Engineer: How does a nanobody grip a site made largely of beta strands, where backbone edges need hydrogen-bond partners and greasy side chains lie among charged ones? The target is a cupin domain from Actinomycetes.

Target sequence: MGRRISGGNSLEIWRLRLPPNTSVEGVPHAPGTNEHLLVAAGRLTAGPTNDPRELAAGDLLAFAGDAPHTYRTTKTAADVTVVIASPVQT

Starting nanobody: QVQLVESGGGSVQAGGSLRLSCAASGYTLSRPTVGWFRQAPGKEREGVAALLGSGRGRYYADSVKGRFTVSLDNAKNTVYLQMNSLKPEDTALYYCAAQTLVGIFDMSEEAFDYWGQGTQVTVSA

The two are predicted to dock like this:
């Protein structure tokens, strides 16, 4: 994981290697945080816990990372990159 | 020198609860992913729970979801596995493990660099 603060934002990059039948619960991040999730391989359901979206390889999802969120697989594995961008509050 | 030491194992009847502890020395557990693995007799070791580093998320295997909870006490440099509603199928040697790379969720054993000795959990019917 790399973390960098630039221009009033901090960035964290995560790689999630999800086996089949896997659920990762995302903990709400700092207010104003956005997440961008890029699917490198496989399929998963991800996003806000109350409105998750089905995704396949090549898809990009952007969602608010300051609320509960989830990453779930069923029959297939998934490999995803997540960029978490949080404002540096003044 | 890095050491991970599990404790809190024991015998309990089905429906009971246990809390496992993983205390670290020589390594700080707040930033890396810390995982709990278990190995039942005659079975391969499997990941059952993990705390993603910096508190970014939590993972639970389907077989334990809703019954097990992972947490971190930063002041004590200790990760806990709270195990509720235990079943005979949960009987296993439980291991704590930690990654050195940060920002990765990967529950394969090869992704974890430090391992404890294991603590036995036995659940009787």
């Amino acid at each position: 994981m790399g973390r960098r603060i630039s221009g009033g934002n901090s960035l964290e990059i995560w790689r999630l290697r999800l086996p089949p039948n896997t659920s990762v619960e995302g903990v709400p991040h700092a207010p104003g945080t956005n997440e961008h999730l890029l699917v490198a391989a496989g399929r998963l359901t991800a996003g806000p816990t109350n409105d998750p979206r089905e995704l396949a390889a090549g898809d990009l999802l952007a969602f608010a990372g300051d609320a509960p969120h989830t990453y779930r697989t069923t029959k297939t594995a998934a490999d995803v990159t997540v960029v978490i961008a949080s404002p540096v509050q003044t | 020198q890095v050491q991970l030491v599990e404790s809190g194992g024991g015998s309990v009847q089905a429906g009971g609860s246990l809390r496992l502890s993983c205390a670290a020395s020589g390594y700080t557990l707040s930033r890396p992913t810390v995982g709990w693995f278990r190995q039942a007799p005659g079975k391969e070791r499997e990941g059952v729970a993990a705390l993603l580093g910096s508190g970014r998320g939590r993972y639970y295997a389907d077989s334990v979801k809703g019954r097990f909870t992972v947490s971190l006490d930063n002041a004590k440099n200790t990760v806990y596995l709270q195990m509720n509603s235990l079943k005979p199928e949960d009987t296993a040697l439980y291991y704590c493990a930690a990654q050195t790379l940060v920002g990765i969720f990967d529950m394969s054993e090869e992704a974890f660099d430090y391992w404890g000795q294991g603590t036995q959990v036995t659940v009787s019917a």

Analyst: Structures and binding effects here are all predictions from computer-built interfaces, not measurements. Numbering runs sequentially along each chain, without an antibody scheme. At the start, the binder's CDR2 loop lies against target Trp14 and the stretch from Thr22 to His29, while CDR3 pairs with the backbone of target Arg15 and Arg17.

Engineer: The first round changes binder valine 102 to leucine. The valine, in CDR3, rests on target Met1. With only that difference, would binding remain the same?

Analyst: Yes, it is predicted to stay about the same, so the start remains the running best. Leucine forms a backbone hydrogen bond with Met1, but a probably mobile chain end may offer little grip.

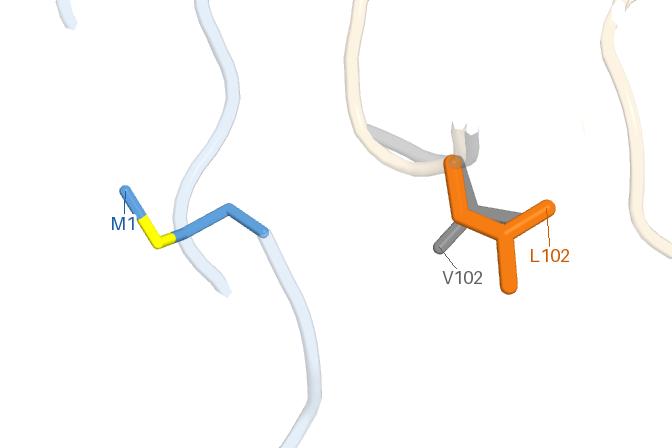
Valine 102 to leucine beside target Met1, with the old side chain gray, the new one orange and target residues blue. Throughout, dashed lines are the polar contacts of just the one model drawn; only those that persist from model to model count as bonds in the text.

Engineer: Next is glycine 53 to histidine, in CDR2, where the glycine only grazes target Trp14. Which way does binding move?

Analyst: Sharply upward in the prediction, making this the running best. Histidine packs against Trp14, while binder Leu52 leaves that ring and binder Arg56 lets go of target His29. Covering an exposed aromatic surface plausibly outweighs those losses.

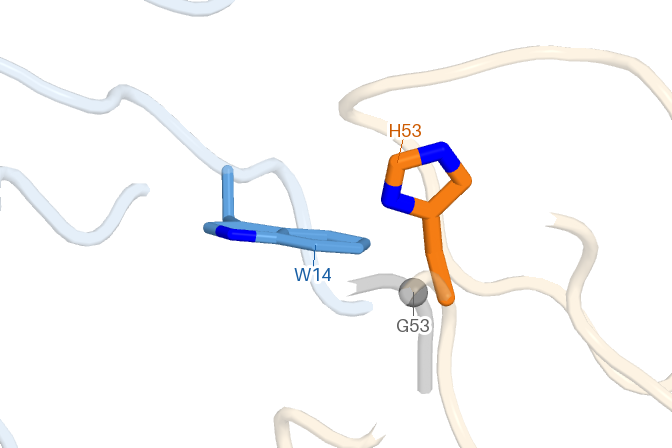
Glycine 53 to histidine beside target Trp14.

Engineer: How does arginine 58 to phenylalanine rank against the running best? This CDR2 arginine bonds backbone to backbone with target Glu25.

Analyst: Level in predicted binding, so it is not kept. The backbone bond survives, the ring rests on target Val27, and binder His53 reaches target Met1. The arginine's charge seems dispensable.

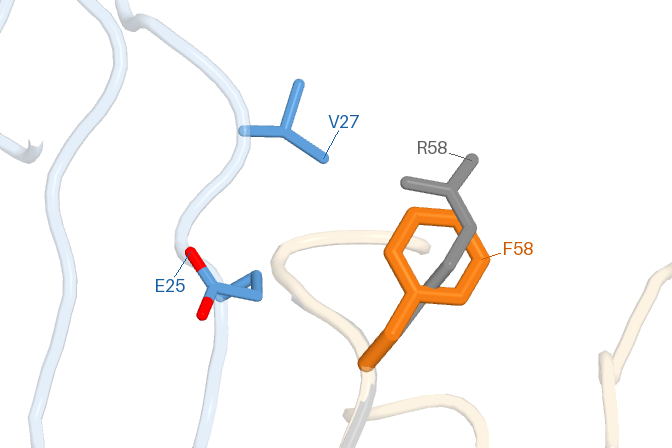
Arginine 58 to phenylalanine near target Glu25 and Val27.

Engineer: Would binding hold with arginine 58 to threonine, at that same backbone link to target Glu25?

Analyst: No, it is predicted to fall steeply, and arginine stays. No reliable bound arrangement emerges, so contacts cannot explain why. Threonine's branching next to the backbone may disturb the local shape.

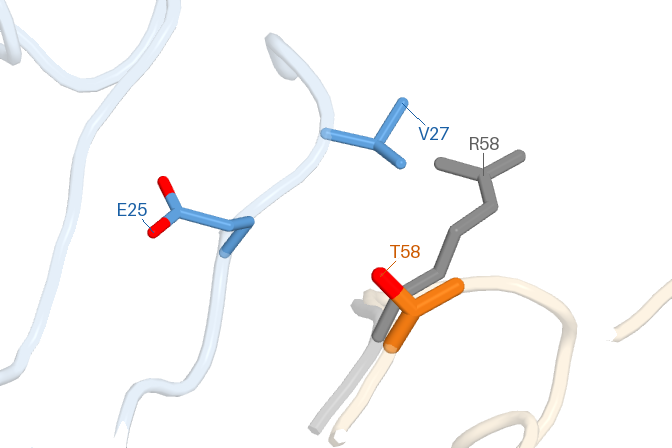
Arginine 58 to threonine near target Glu25 and Val27.

Engineer: What direction does glycine 55 to methionine take? This CDR2 glycine just brushes target Val27.

Analyst: Computed binding improves, and this becomes the running best. Methionine settles among target Trp14, Leu16 and Tyr71, a hydrophobic patch that should suit a flexible nonpolar chain. The loop rearranges: binder His53 leaves Trp14, and binder Arg56 trades its salt bridge with target Glu12 for contacts with target Pro28 and His29.

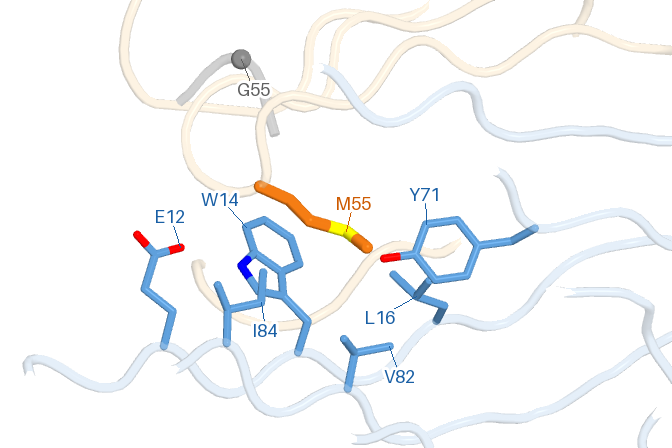
Glycine 55 to methionine near target Trp14, Leu16 and Tyr71, with the old binder laid onto the new pose.

Engineer: Now glycine 57 to alanine, arginine 58 to lysine and isoleucine 104 to histidine come together. The glycine skims target Val24 and Glu25, the arginine bonds to Glu25's backbone, and the CDR3 isoleucine skims target Trp14 and Arg15. Where does this rank?

Analyst: About level in the prediction, and none is retained. Lysine keeps the backbone bond, alanine remains peripheral, and histidine leans on Arg15. Each may be harmless, or their effects may cancel.

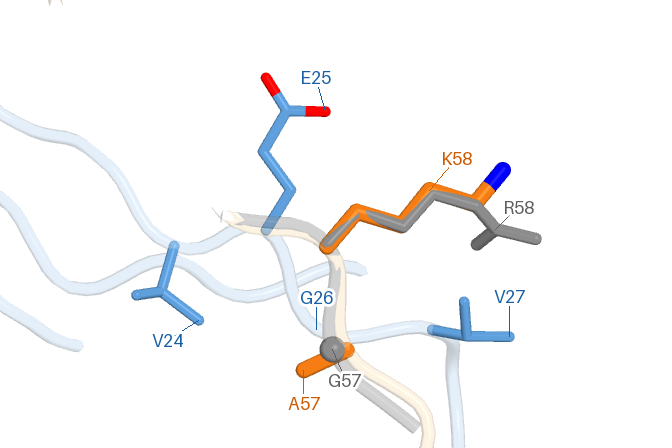
Arginine 58 to lysine and glycine 57 to alanine along target Val24 to Val27.

Engineer: If leucine 52 to isoleucine were the only difference, would binding be unchanged? This CDR2 leucine now hardly reaches target Leu16.

Analyst: Yes, essentially unchanged in the prediction, so leucine stays. Isoleucine packs on target Trp14, perhaps adding little because binder Met55 already lies against that ring.

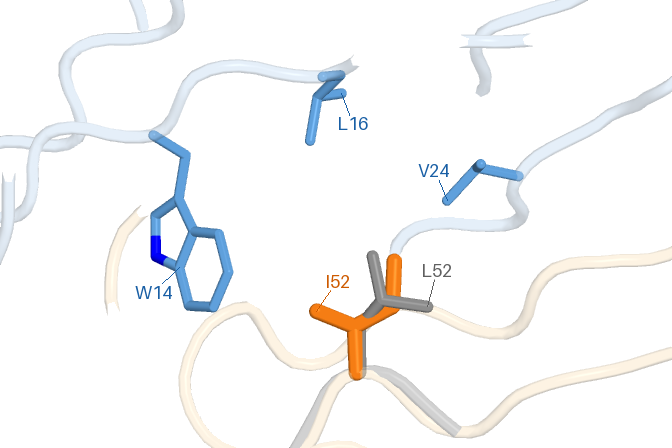
Leucine 52 to isoleucine near target Trp14, Leu16 and Val24.

Engineer: This round combines leucine 52 to isoleucine, serine 54 to arginine and isoleucine 104 to valine. The old residues lightly touch target Leu16, Glu12 and Trp14, and Trp14 and Arg15, respectively. Which way does binding go?

Analyst: Upward, as modelled, and all three enter the running best. Binder Arg54 forms a salt bridge with Glu12 and lies against Trp14, Ile52 also packs on Trp14, and Val104 stays marginal. Arginine suits an acid beside an aromatic ring, and Ile52 alone makes no difference, but this round cannot separate the contributions.

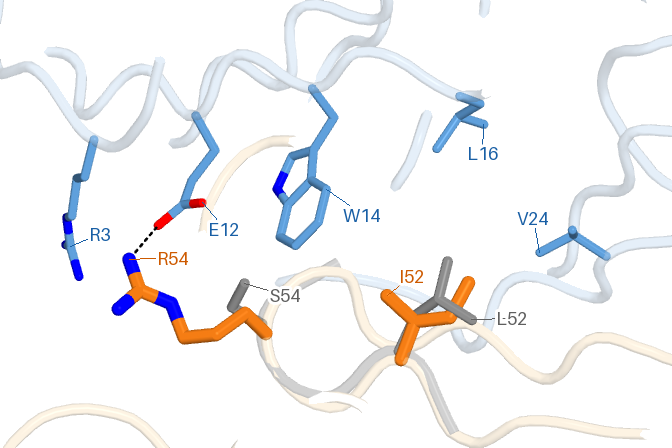
Serine 54 to arginine and leucine 52 to isoleucine near target Glu12 and Trp14.

Engineer: How would you rank isoleucine 52 to leucine, arginine 54 to proline and tyrosine 59 to serine together? The first two residues lie on target Trp14, the arginine also pairs with target Glu12, and the CDR2 tyrosine covers target Leu18, Pro19, Thr22 and Val24.

Analyst: Far below the running best in predicted binding, so the set is dropped. Leucine shifts to Val24, proline makes no lasting contact, and serine scarcely reaches the target. Losing both the charge pair and the tyrosine's broad cover probably hurts, in unknown proportions.

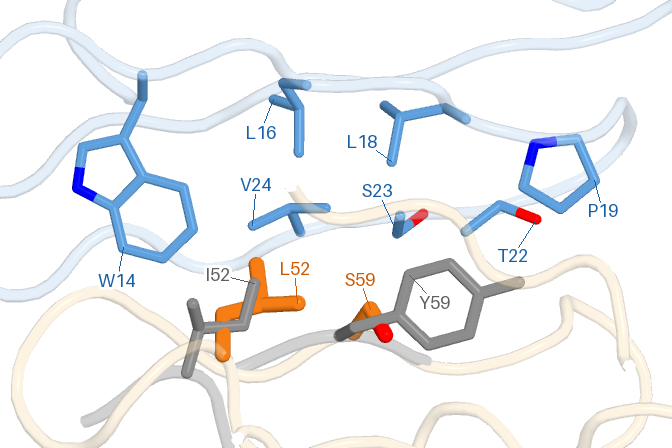
Tyrosine 59 to serine and isoleucine 52 to leucine near target Trp14, Leu18, Thr22 and Val24.

Engineer: Would arginine 58 to leucine, at the backbone bond to target Glu25, leave binding as it is?

Analyst: Yes, no real shift is expected, and arginine remains. Leucine preserves the bond and packs on target Val27, much as phenylalanine does. Neither branches right beside the backbone as threonine does, which may explain the tolerance.

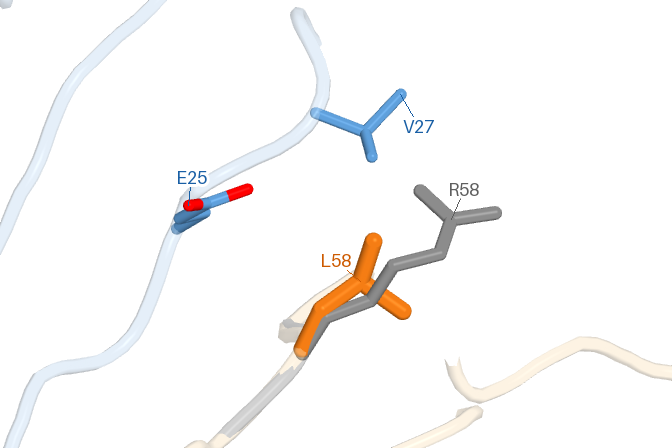
Arginine 58 to leucine near target Glu25 and Val27.

Engineer: In CDR3, glycine 103 bonds backbone to backbone with target Arg15. Does glycine 103 to arginine move binding either way?

Analyst: Not appreciably in the prediction, so glycine stays. Arginine keeps that bond, pairs with target Glu12 and packs on target Trp14. Binder Arg54 already engages both, so the additions may be redundant.

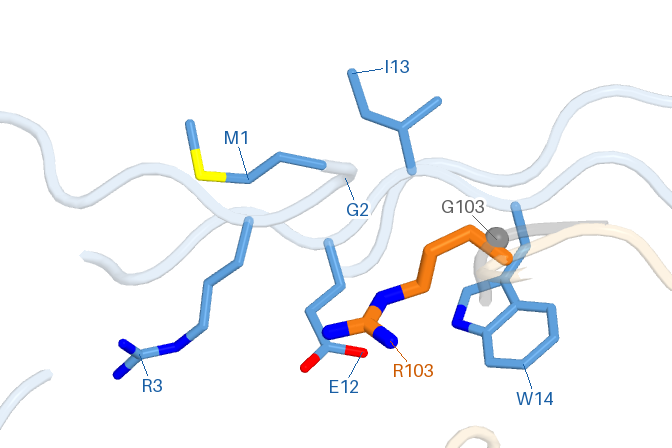
Glycine 103 to arginine near target Glu12 and Trp14.

Engineer: Rank arginine 56 to asparagine, valine 102 to methionine and glycine 103 to aspartate together. The CDR2 arginine holds target Val27, Pro28 and His29, the valine grazes target Met1, and the glycine bonds to target Arg15.

Analyst: Predicted binding is far lower, and the running best stands. Asparagine keeps the arginine's contacts, methionine finds no stable partner, and aspartate loses the backbone bond. Binder Tyr60 also loses its backbone bond to target Ser23. Aspartate, a poor strand former placed near target Glu12, is a suspect, though it is not isolated.

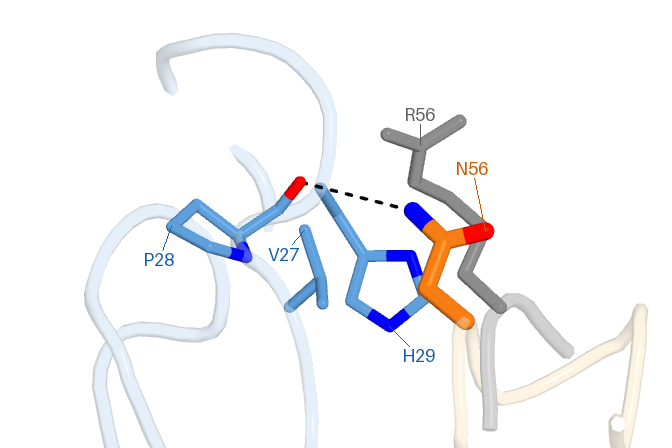
Arginine 56 to asparagine beside target Val27, Pro28 and His29.

Engineer: With only tyrosine 59 to glutamine, replacing the ring over target Leu18, Pro19, Thr22 and Val24, would binding stay the same?

Analyst: No, it is predicted to weaken, so tyrosine is kept. Glutamine hydrogen-bonds to Thr22 and still touches Val24, but leaves Leu18 and Pro19. A polar bond apparently cannot replace the ring's hydrophobic coverage.

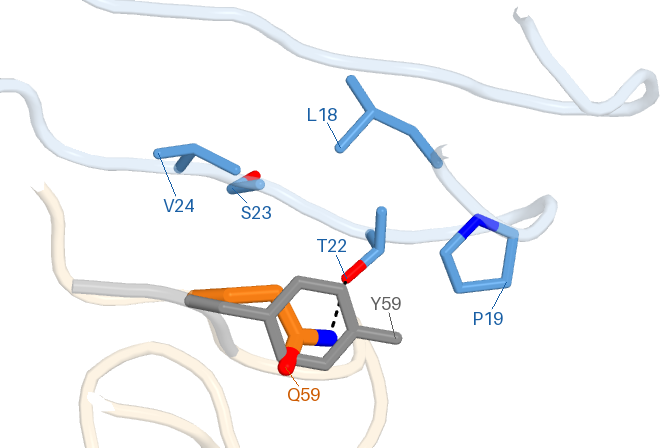
Tyrosine 59 to glutamine near target Leu18, Pro19, Thr22 and Val24.

Engineer: What is the direction for arginine 56 to lysine, tyrosine 59 to asparagine and glycine 103 to aspartate? The old residues meet target Val27 to His29, the patch around target Leu18, and target Arg15's backbone, respectively.

Analyst: Steeply downward in the prediction, and nothing carries forward. There is no trustworthy pose to inspect. Losing the tyrosine ring and introducing aspartate both echo earlier declines, but blame cannot be assigned.

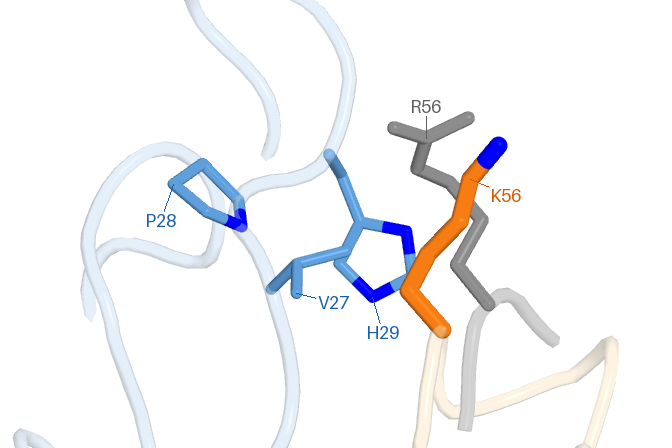
Arginine 56 to lysine near target Val27, Pro28 and His29.

Engineer: Where does arginine 56 to lysine rank alone, at those contacts with target Val27, Pro28 and His29?

Analyst: Level in modelled binding, so arginine stays. Lysine retains the backbone bond to Val27 and packing on His29, though not the bond to Pro28. That points toward the other two changes in the preceding decline.

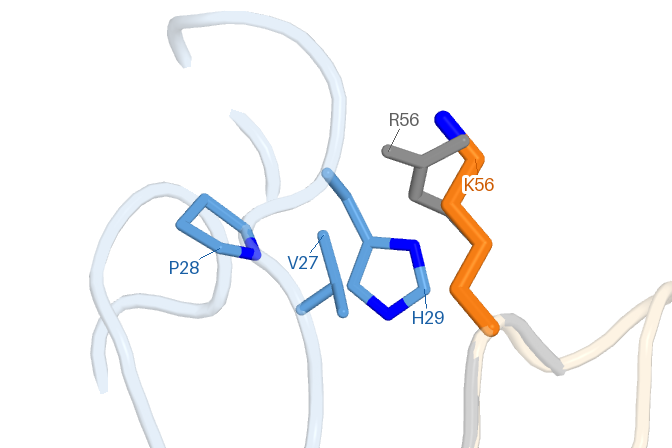
Arginine 56 to lysine beside target Val27, Pro28 and His29.

Engineer: Now take arginine 54 to tyrosine, glycine 103 to serine and phenylalanine 105 to leucine. The arginine engages target Glu12 and Trp14, the glycine bonds to target Arg15, and the CDR3 phenylalanine bonds to the backbone of target Arg15 and Arg17 while packing on Leu18. Would binding be the same?

Analyst: No, a large drop is predicted, and the set is discarded. No dependable complex emerges. Removing a charge pair while altering CDR3's strand-pairing residues could loosen both loops, but the cause is unresolved.

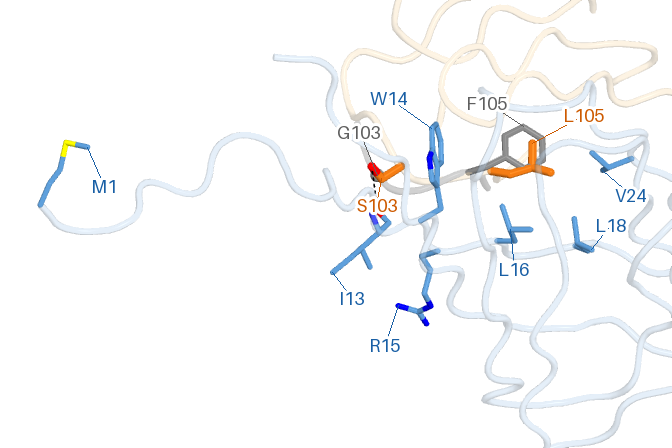
Phenylalanine 105 to leucine and glycine 103 to serine near target Arg15, Leu16 and Leu18.

Engineer: Which way does glycine 103 to phenylalanine send binding, at the backbone bond to target Arg15?

Analyst: Neither way in the prediction, and glycine remains. The bond persists, and the ring spreads over target Met1 to Arg3, Glu12 and Trp14. Binder Arg54 now sits near target Arg3, so repulsion might offset the extra packing.

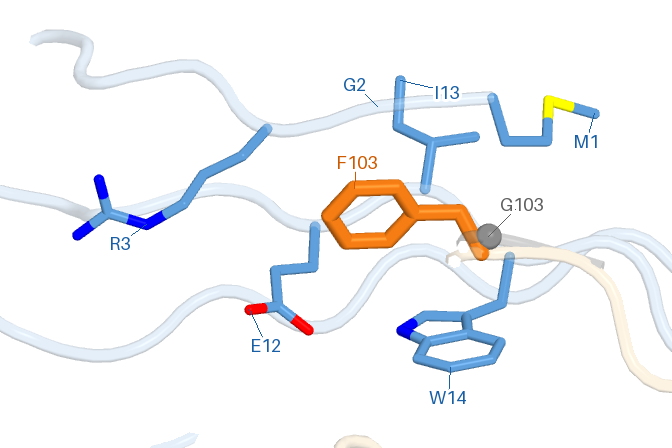
Glycine 103 to phenylalanine near target Met1, Arg3, Glu12 and Trp14.

Engineer: How does arginine 54 to aspartate rank, given the arginine's hold on target Glu12 and Trp14?

Analyst: Below the running best in computed binding, so arginine is retained. Aspartate makes no steady contact, and binder Met55 leaves its hydrophobic patch, although binder Arg56 takes over Glu12. A short acid probably suits neither the neighboring glutamate nor the ring.

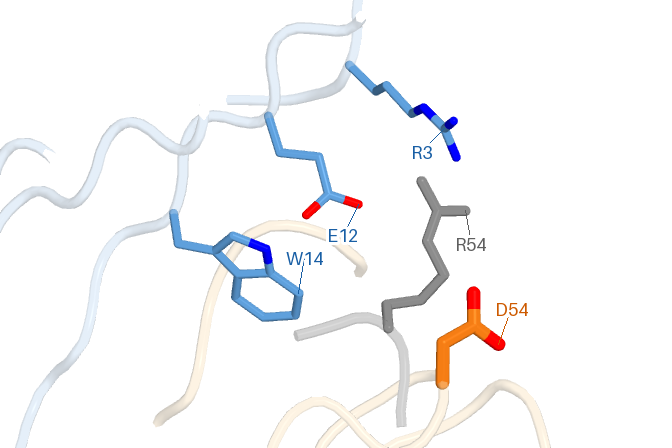
Arginine 54 to aspartate near target Arg3, Glu12 and Trp14.

Engineer: Would glycine 57 to serine leave binding the same? The glycine skims target Val24 and Glu25.

Analyst: Yes, about the same is predicted, and glycine stays. Serine makes only glancing contact. Binder Arg54 loses its salt bridge without evident cost, suggesting that the bridge is not that residue's whole contribution.

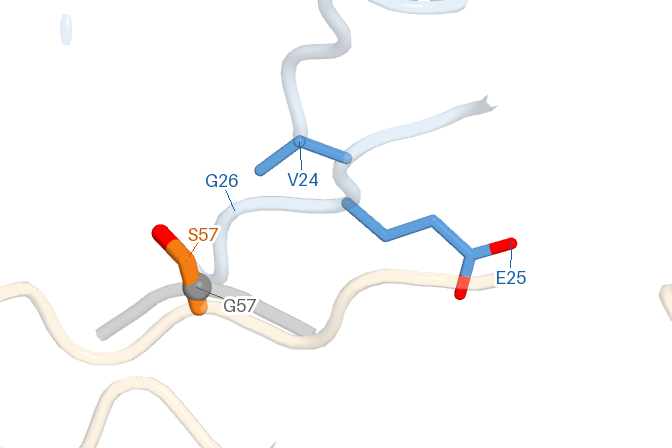
Glycine 57 to serine beside target Val24, Glu25 and Gly26.

Engineer: Which design comes out best overall?

Analyst: The one carrying leucine 52 to isoleucine, glycine 53 to histidine, serine 54 to arginine, glycine 55 to methionine and isoleucine 104 to valine. It is predicted to bind far better than the start, with a confidently modelled interface.

Final nanobody: QVQLVESGGGSVQAGGSLRLSCAASGYTLSRPTVGWFRQAPGKEREGVAALIHRMRGRYYADSVKGRFTVSLDNAKNTVYLQMNSLKPEDTALYYCAAQTLVGVFDMSEEAFDYWGQGTQVTVSA

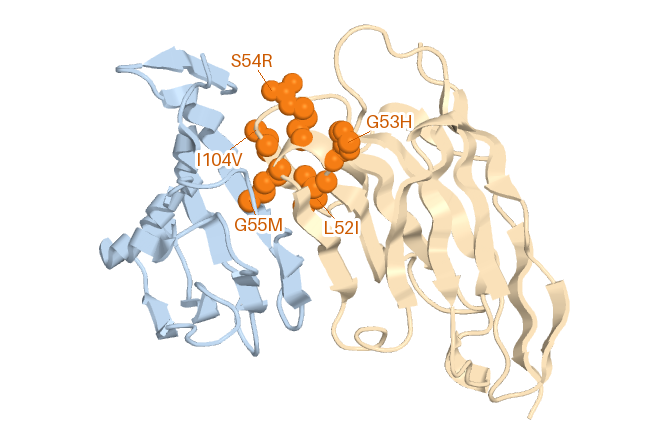
The whole final complex, with the target pale blue, the binder pale orange and side chains that differ from the start as orange spheres.

Engineer: So what does this target want from a binder?

Analyst: The predictions favor filling the surface around target Trp14 from CDR2. That means methionine at binder position 55, reaching target Leu16, Tyr71 and Val82, and a long positive side chain at 54, beside target Glu12. Histidine at 53 brings a large predicted gain, although its direct contact does not persist. Binder Tyr59 supplies aromatic cover for target Leu18, Pro19, Thr22 and Val24.

They also favor preserving the backbone pairing of binder positions 56, 58 and 60 with target Val27, Glu25 and Ser23, and of binder 103 and 105 with target Arg15 and Arg17. Several side chains are tolerated at 56, 58 and 103, but added contacts there bring no predicted gain. They disfavor aspartate at 54, threonine at 58 and trading the ring at 59 for a smaller polar group. Aspartate at 103 and leucine at 105 are suspect too, though seen only alongside other changes.